# Binder replacements at a hydrophobic site on a DUF4157 protein

A loop phenylalanine stood out on the target, a bacterial DUF4157 domain-containing protein, in a site composed largely of leucine, isoleucine and valine. A helical minibinder of 72 residues was modelled against this surface. Nothing was measured in a laboratory: all structures were predicted, and every effect was judged from a computed assessment of the interface.

Target sequence: MIIVLHALLKNTKISAITLFPLIILRTRALRSDSELITHEKIHLRQQLELLIVFFYIWYVVEYYYHFFRLKNPYKAYKAISFEREAYAMEHDPNYLATRKLWSFWNYMG

Starting binder sequence: SSFEEAAARLRAKGEEVASSGLERIVLEQQFIIMEFLRRQGISEEILVEILEAAIEAMSSPEFKQMFADVAN

Modelled complex:
């Protein structure tokens, strides 16, 4: 379910976050950003596969692994397997109909 | 305390709508995440709004279908 909760995100650079089962948007205008919505819907599937809490644990572990290796917060973020899958496939609105379980694993490294 | 009362009401509603063990695990993790956010200083009004929306979403047919797809 998609909700707009400006108060949560107003002081951040974040346009949207995924908290299974929700996609939370900073502004109502973002409902029309189809690539952002697909990006966050991919995160919904990733979170469900890892029972939510393990998704966040793995996300943080991968972030710091890449941060210490790359020494750059943005590059570390972009290197996370979950984010690499989401960015690679956000342009395809039909990706989720054929996505196989554990597809983020193909983006590890 | 009003957050605690709202959370107890929403937990009872969530347990009523959860139809599988996986859904009950996901429901429990909603409360873990809300408590973490509460400790980070997120206002209780925002937390209740998020929790209410999450439980509503879990009862929807589209999210029931997503659970069915994962469960195989």
């Amino acid at each position: 379910m998609i909700i707009v909760l400006h108060a949560l995100l107003k002081n951040t650079k974040i346009s949207a976050i995924t908290l299974f089962p929700l996609i939370i948007l900073r502004t109502r205008a973002l409902r029309s950003d189809s690539e952002l919505i697909t990006h966050e819907k991919i995160h919904l599937r990733q979170q469900l596969e890892l029972l939510i809490v393990f998704f966040y644990i793995w996300y943080v572990v991968e972030y710091y692994y890449h941060f210490f290796r790359l020494k750059n917060p943005y590059k570390a973020y972009k290197a996370i397997s979950f984010e690499r899958e989401a960015y690679a496939m956000e342009h395809d609105p039909n990706y989720l109909a054929t996505r196989k379980l554990w597809s983020f694993w193909n983006y590890m490294g | 305390s009003s957050f605690e009362e709202a959370a107890a009401r929403l937990r009872a509603k969530g347990e009523e709508v959860a139809s599988s063990g996986l859904e009950r695990i996901v429901l429990e993790q909603q409360f873990i995440i809300m408590e973490f956010l509460r400790r980070q200083g997120i206002s209780e009004e925002i937390l209740v709004e998020i929790l209410e929306a999450a439980i509503e979403a879990m009862s929807s047919p589209e999210f029931k279908q997503m659970f069915a797809d994962v469960a195989n």

Each variant carried replacements in the binder and was compared with the reference, the best design up to that point.

## 1. Positions 50 and 67

With glycine in place of Ile50 and tryptophan in place of Phe67, the variant ranked far worse than the starting design. Ile50 had rested against target Leu5 and Ile24, and Phe67 against target Phe20 and Leu48. The new complex could not be modelled reliably. Glycine removes packing and destabilizes helices, while tryptophan needs more room, so either could have been responsible.

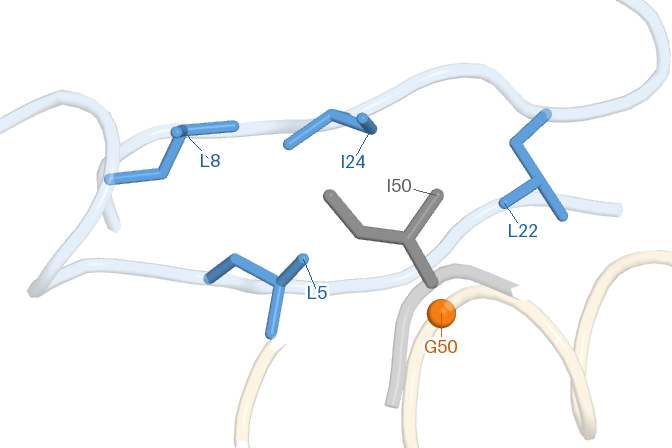
Glycine in place of Ile50 near target Leu5 and Ile24, with the old side chain gray, the new residue orange and target residues blue. The close-ups each come from a single predicted structure, whose polar contacts are dashed; only those that persist from model to model count as bonds in the text.

## 2. Positions 26 and 57

Alanine in place of Val26, together with leucine in place of Ala57, greatly underperformed in silico. In the reference, Val26 met target Phe20, and Ala57 lay against target Met1 and Pro21. No dependable binding arrangement emerged, leaving lost packing and crowding as possible causes.

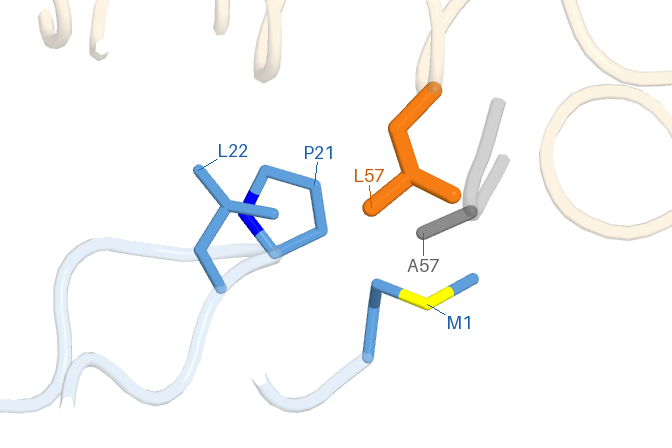
Leucine in place of Ala57, beside target Met1, Pro21 and Leu22.

## 3. Position 63

Tyrosine in place of Phe63 greatly improved predicted binding and gave a new reference. This helix 4 ring kept its contact with target Pro21, reached target Phe20, and formed hydrogen bonds to the target backbone at Met1 and Pro21. The added hydroxyl probably satisfied backbone polar groups without sacrificing aromatic packing. Elsewhere, binder Ile25, Ile33 and Ile46 gained contacts with target Leu51, Leu19 and Leu8, respectively, although binder Gln29 lost its hydrogen bond to the backbone of target Val53.

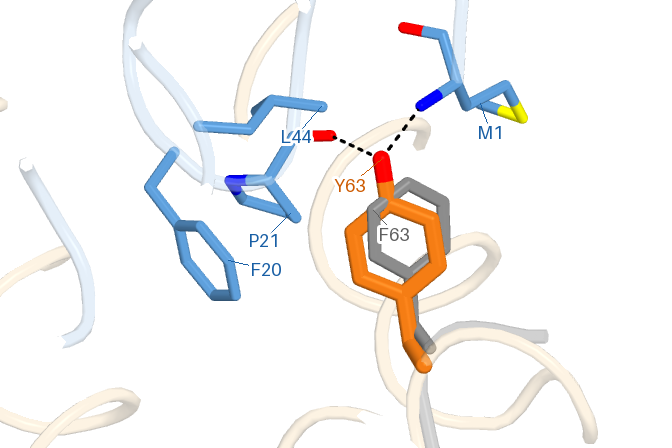
Tyrosine in place of Phe63, among target Met1, Phe20, Pro21 and Leu44.

## 4. Positions 46 and 57

A variant with valine in place of Ile46 and methionine in place of Ala57 was inferior by the score. Within helix 3, the shorter valine retained target Leu8 but lost target Ala7. Methionine reached only the target residues that alanine already touched, Met1 and Pro21, so its bulk brought no new partner.

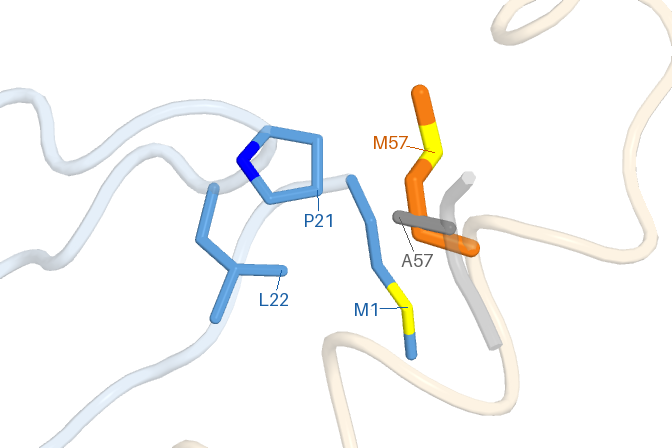
Methionine in place of Ala57, near target Met1, Pro21 and Leu22.

## 5. Positions 54 and 58

Phenylalanine in place of Ala54 and leucine in place of Met58 left predicted binding essentially unchanged, and neither was kept. The ring added target Leu19 to alanine's partners, Pro21 and Leu22. However, binder residue 58 lost its hold on target Pro21, and binder Ile50 parted from target Ile24. Gains and losses along helix 3 may have cancelled.

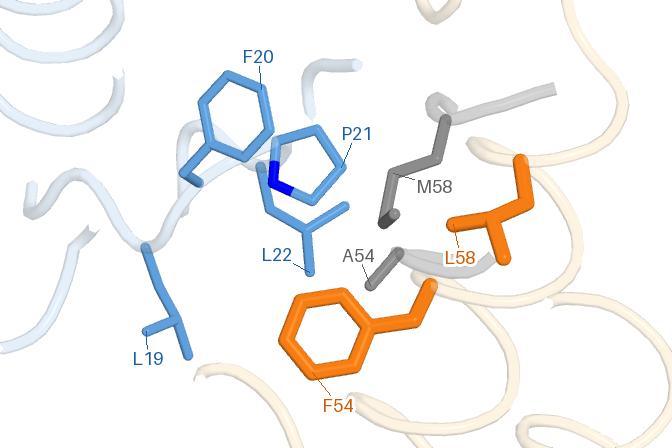
Phenylalanine in place of Ala54 and leucine in place of Met58, with target Leu19 through Leu22.

## 6. Position 46

On its own, valine in place of Ile46 ranked about level with the reference and was not adopted. Packing against target Ala7 and Leu8 gave way to glancing contact with target Leu5 and Leu8, and binder Ile50 lost target Ile24. This tolerance suggested that methionine at position 57 was the main liability in variant 4.

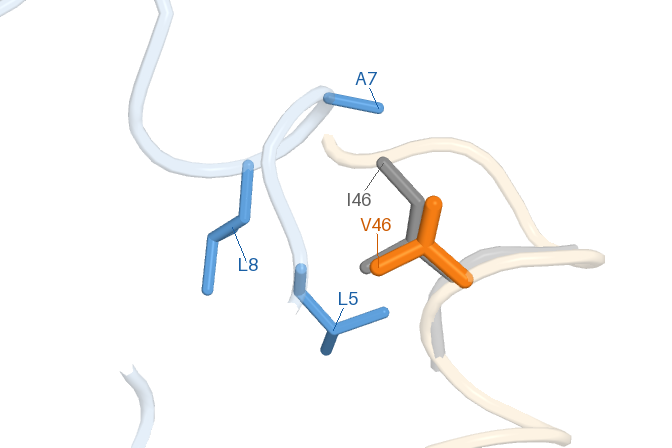
Valine in place of Ile46, alongside target Leu5, Ala7 and Leu8.

## 7. Position 30

Tryptophan in place of Gln30 reduced predicted binding. This helix 2 position preserved its hydrogen bond to the backbone of target Phe20, and the indole spread across target Leu19 through Leu22. Meanwhile, binder Ile50 and Ala54 lost target Ile24 and Pro21, respectively. The large ring may have gained its contacts by displacing helix 3.

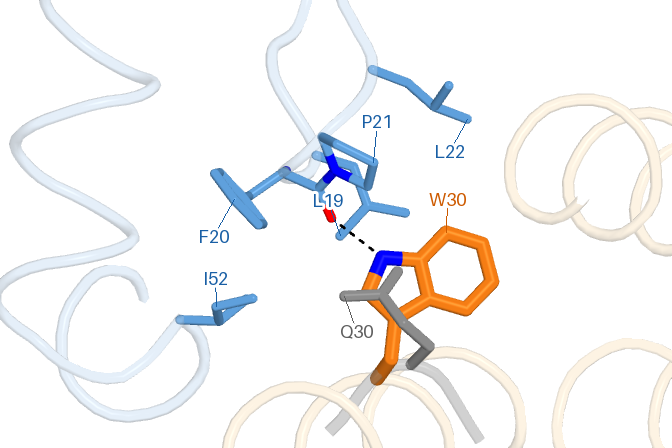
Tryptophan in place of Gln30, with target Leu19 through Leu22 and Ile52.

## 8. Position 29

The variant with asparagine in place of Gln29 outperformed the reference in silico and succeeded it. Shorter by one methylene, this helix 2 amide still lay against target Ile52 and Val53 and now also met target Leu51. A more compact side chain plausibly fitted this aliphatic stretch more closely.

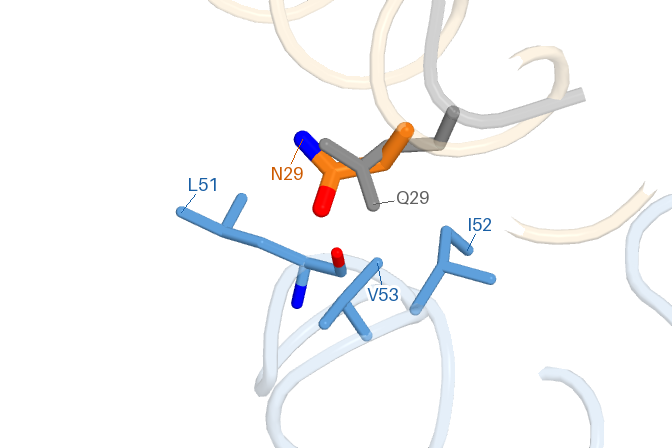
Asparagine in place of Gln29, beside target Leu51, Ile52 and Val53.

## 9. Positions 32 and 50

Combining phenylalanine in place of Ile32 with threonine in place of Ile50 proved far inferior by the score. Ile32 had touched target Val53, whereas the ring found no lasting partner. Threonine exchanged target Leu5 and Ile24 for Ile3. Helix 2 gained hydrogen bonds to the target backbone but lost packing against target Leu51 and Val53. As in variant 1, removing a sizeable hydrophobic side chain from position 50 may have been costly, although neither variant isolated it.

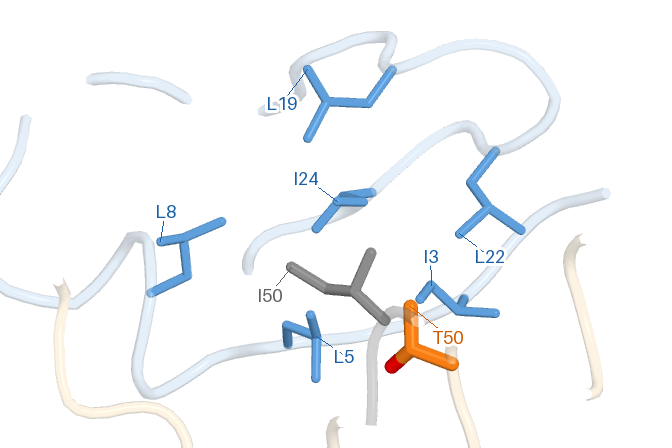
Threonine in place of Ile50, with target residues including Ile3, Leu5 and Ile24.

## 10. Positions 54 and 70

With serine in place of Ala54 and methionine in place of Val70, the design ranked better, and both replacements entered the reference. Serine touched target Pro21, as alanine had. Methionine, in helix 4, kept target Leu48 and Leu101 and extended to target Glu49, while binder Ile33 gained target Ile52. The longer, flexible side chain offered a plausible explanation, but its contribution could not be separated from that of serine.

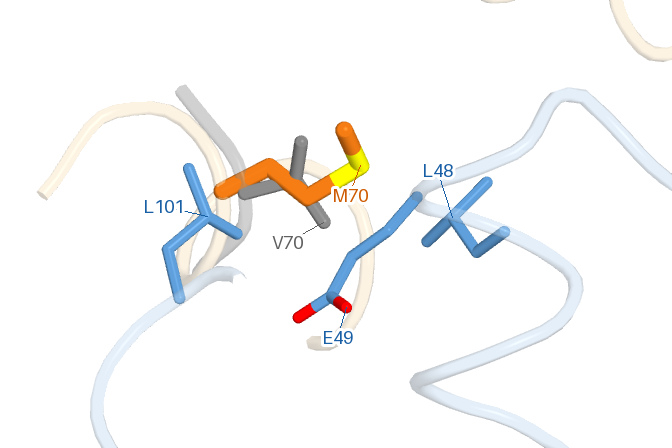
Methionine in place of Val70, near target Leu48, Glu49 and Leu101.

## 11. Position 56

Tryptophan in place of Glu56 made no appreciable difference to predicted binding, so glutamate stayed. Both side chains touched only target Met1 from helix 3, suggesting that neither charge nor aromatic surface mattered much there.

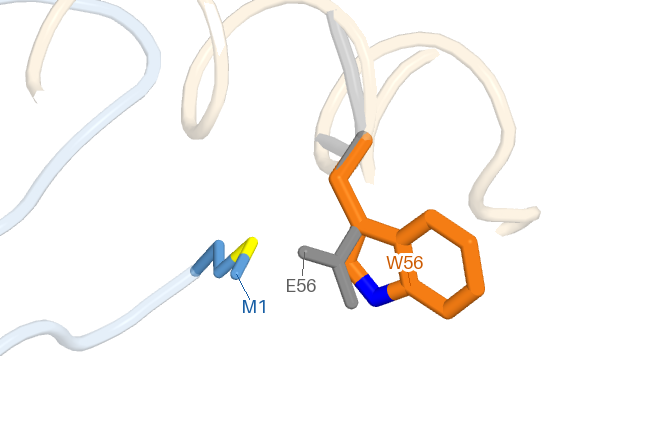
Tryptophan in place of Glu56, next to target Met1.

## 12. Position 42

Alanine in place of Ile42 roughly tied with the reference in silico and was not carried forward. Shortening this loop residue removed its contact with target Leu8, which appeared dispensable. Binder Asn29 also traded packing against target Leu51 and Ile52 for a hydrogen bond to the Leu51 backbone, and binder Ile25 lost that same leucine.

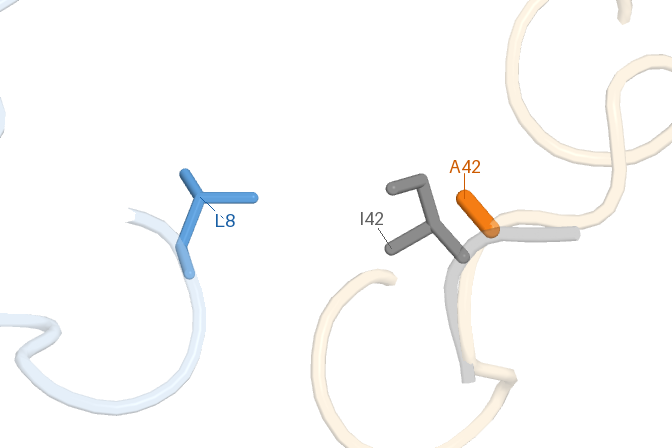
Alanine in place of Ile42, near target Leu8.

## 13. Positions 67 and 69

Leucine in place of Phe67, paired with asparagine in place of Asp69, sharply reduced predicted binding. Leucine still met target Phe20 and Leu48, but neutral asparagine could not maintain aspartate's salt bridge to target Arg45. Among other shifts, binder Val26 lost target Leu48, and binder Ile33 lost target Leu19 and Ile52. The missing charge pair, the missing aromatic ring, or both could have accounted for the decline.

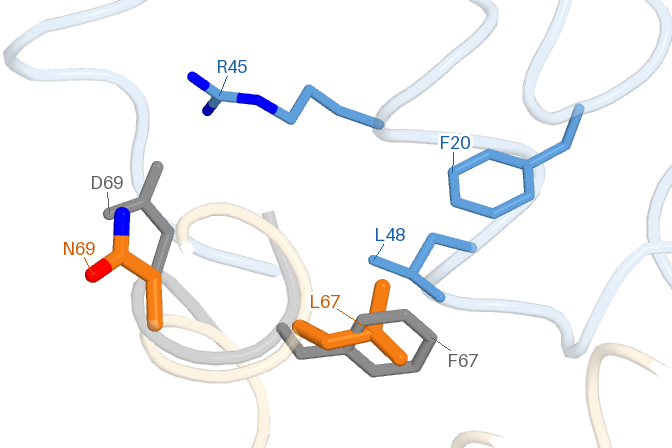
Leucine in place of Phe67 and asparagine in place of Asp69, with target Phe20, Arg45 and Leu48.

## 14. Position 26

Tryptophan in place of Val26 ranked far worse than the reference. Valine, in helix 2, had nestled among target Phe20, Leu48 and Ile52. Tryptophan gained target Leu51 and a hydrogen bond to the backbone of target Leu48, but lost Phe20. Binder Met66 also separated from target Leu44 and Arg45. The indole was probably too large for this space and disturbed the seating of helix 4.

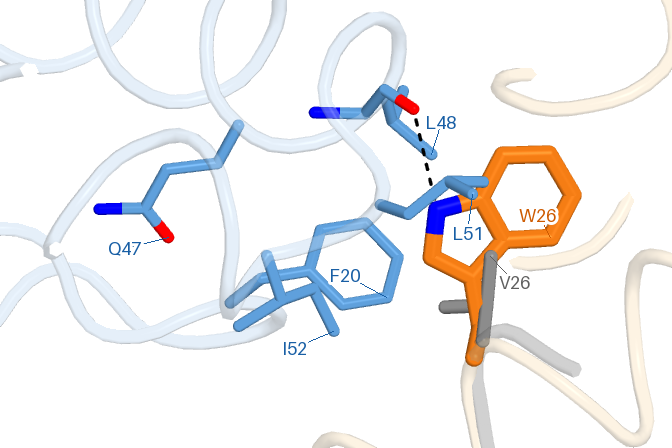
Tryptophan in place of Val26, among target Phe20, Leu48, Leu51 and Ile52.

## 15. Positions 29 and 66

A design bearing leucine in place of Asn29 and aspartate in place of Met66 underperformed by a wide margin in silico. Leucine retained target Leu51 and Val53 but lost Ile52. Aspartate kept target Phe20 and formed a salt bridge with target Arg45, giving up methionine's packing against target Leu44 and Arg45. Binder Ile25 and Val26 lost contacts as well. Placing a carboxylate in hydrophobic surroundings may have cost more than the salt bridge returned, though leucine could also have contributed.

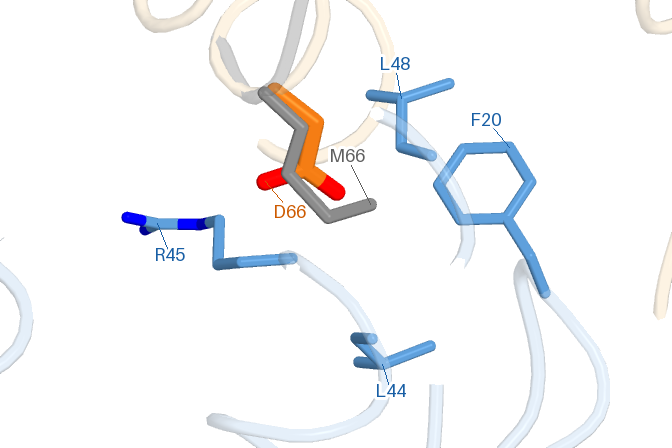
Aspartate in place of Met66, with target Phe20, Leu44, Arg45 and Leu48.

## 16. Position 33

Threonine in place of Ile33 was comparable by the score, and the reference stood. Isoleucine had reached from helix 2 to target Leu19, Ile52, Val53 and Tyr56, whereas threonine touched only Leu19. The contacts did not explain why this loss was tolerated.

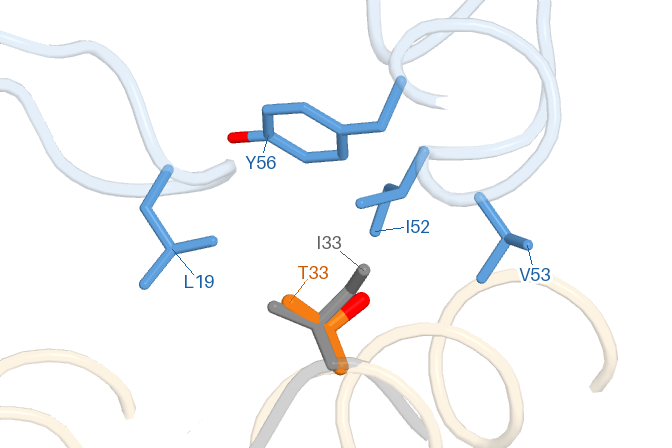
Threonine in place of Ile33, near target Leu19, Ile52, Val53 and Tyr56.

## The resulting design and the target's preferences

The best design was variant 10, which ranked far better than the start and had a confidently predicted interface. It carried asparagine in place of Gln29, serine in place of Ala54, tyrosine in place of Phe63 and methionine in place of Val70.

Final binder sequence: SSFEEAAARLRAKGEEVASSGLERIVLENQFIIMEFLRRQGISEEILVEILEASIEAMSSPEYKQMFADMAN

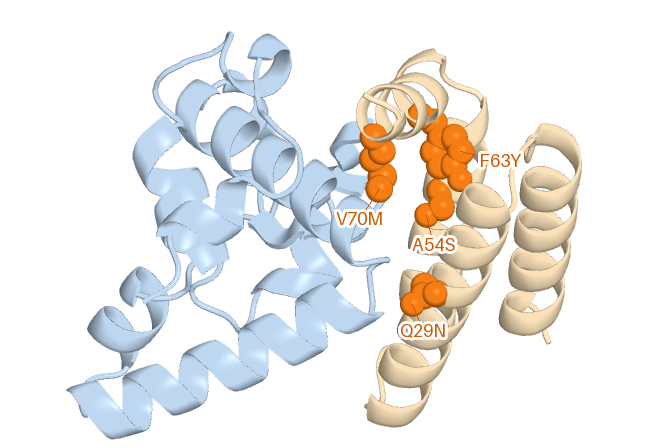
The whole final complex, with the target pale blue, the binder pale orange and side chains that differ from the start as orange spheres.

The predictions favored a binder that enclosed target Phe20, Pro21 and Leu48 with closely fitting, mostly hydrophobic side chains. The clearest preferences, each tested alone, were for tyrosine at binder position 63, compact asparagine at 29, and valine over tryptophan at 26. Tyrosine's hydrogen bonds to the target backbone were not evident in the final model, so their role remained uncertain. Paired replacements gave more tentative support to isoleucine at binder position 50, small alanine at 57, methionine at 66, phenylalanine at 67, aspartate at 69 facing target Arg45, and serine at 54 together with methionine at 70.

Binder positions 33, 42, 46 and 56 tolerated the individual replacements tried. The predictions disfavored bulky side chains at 26, 30 and probably 57, and possibly a small or polar residue at 50 or a charge at 66. Added contacts were a poor guide to predicted binding when they came at the expense of the surrounding hydrophobic packing.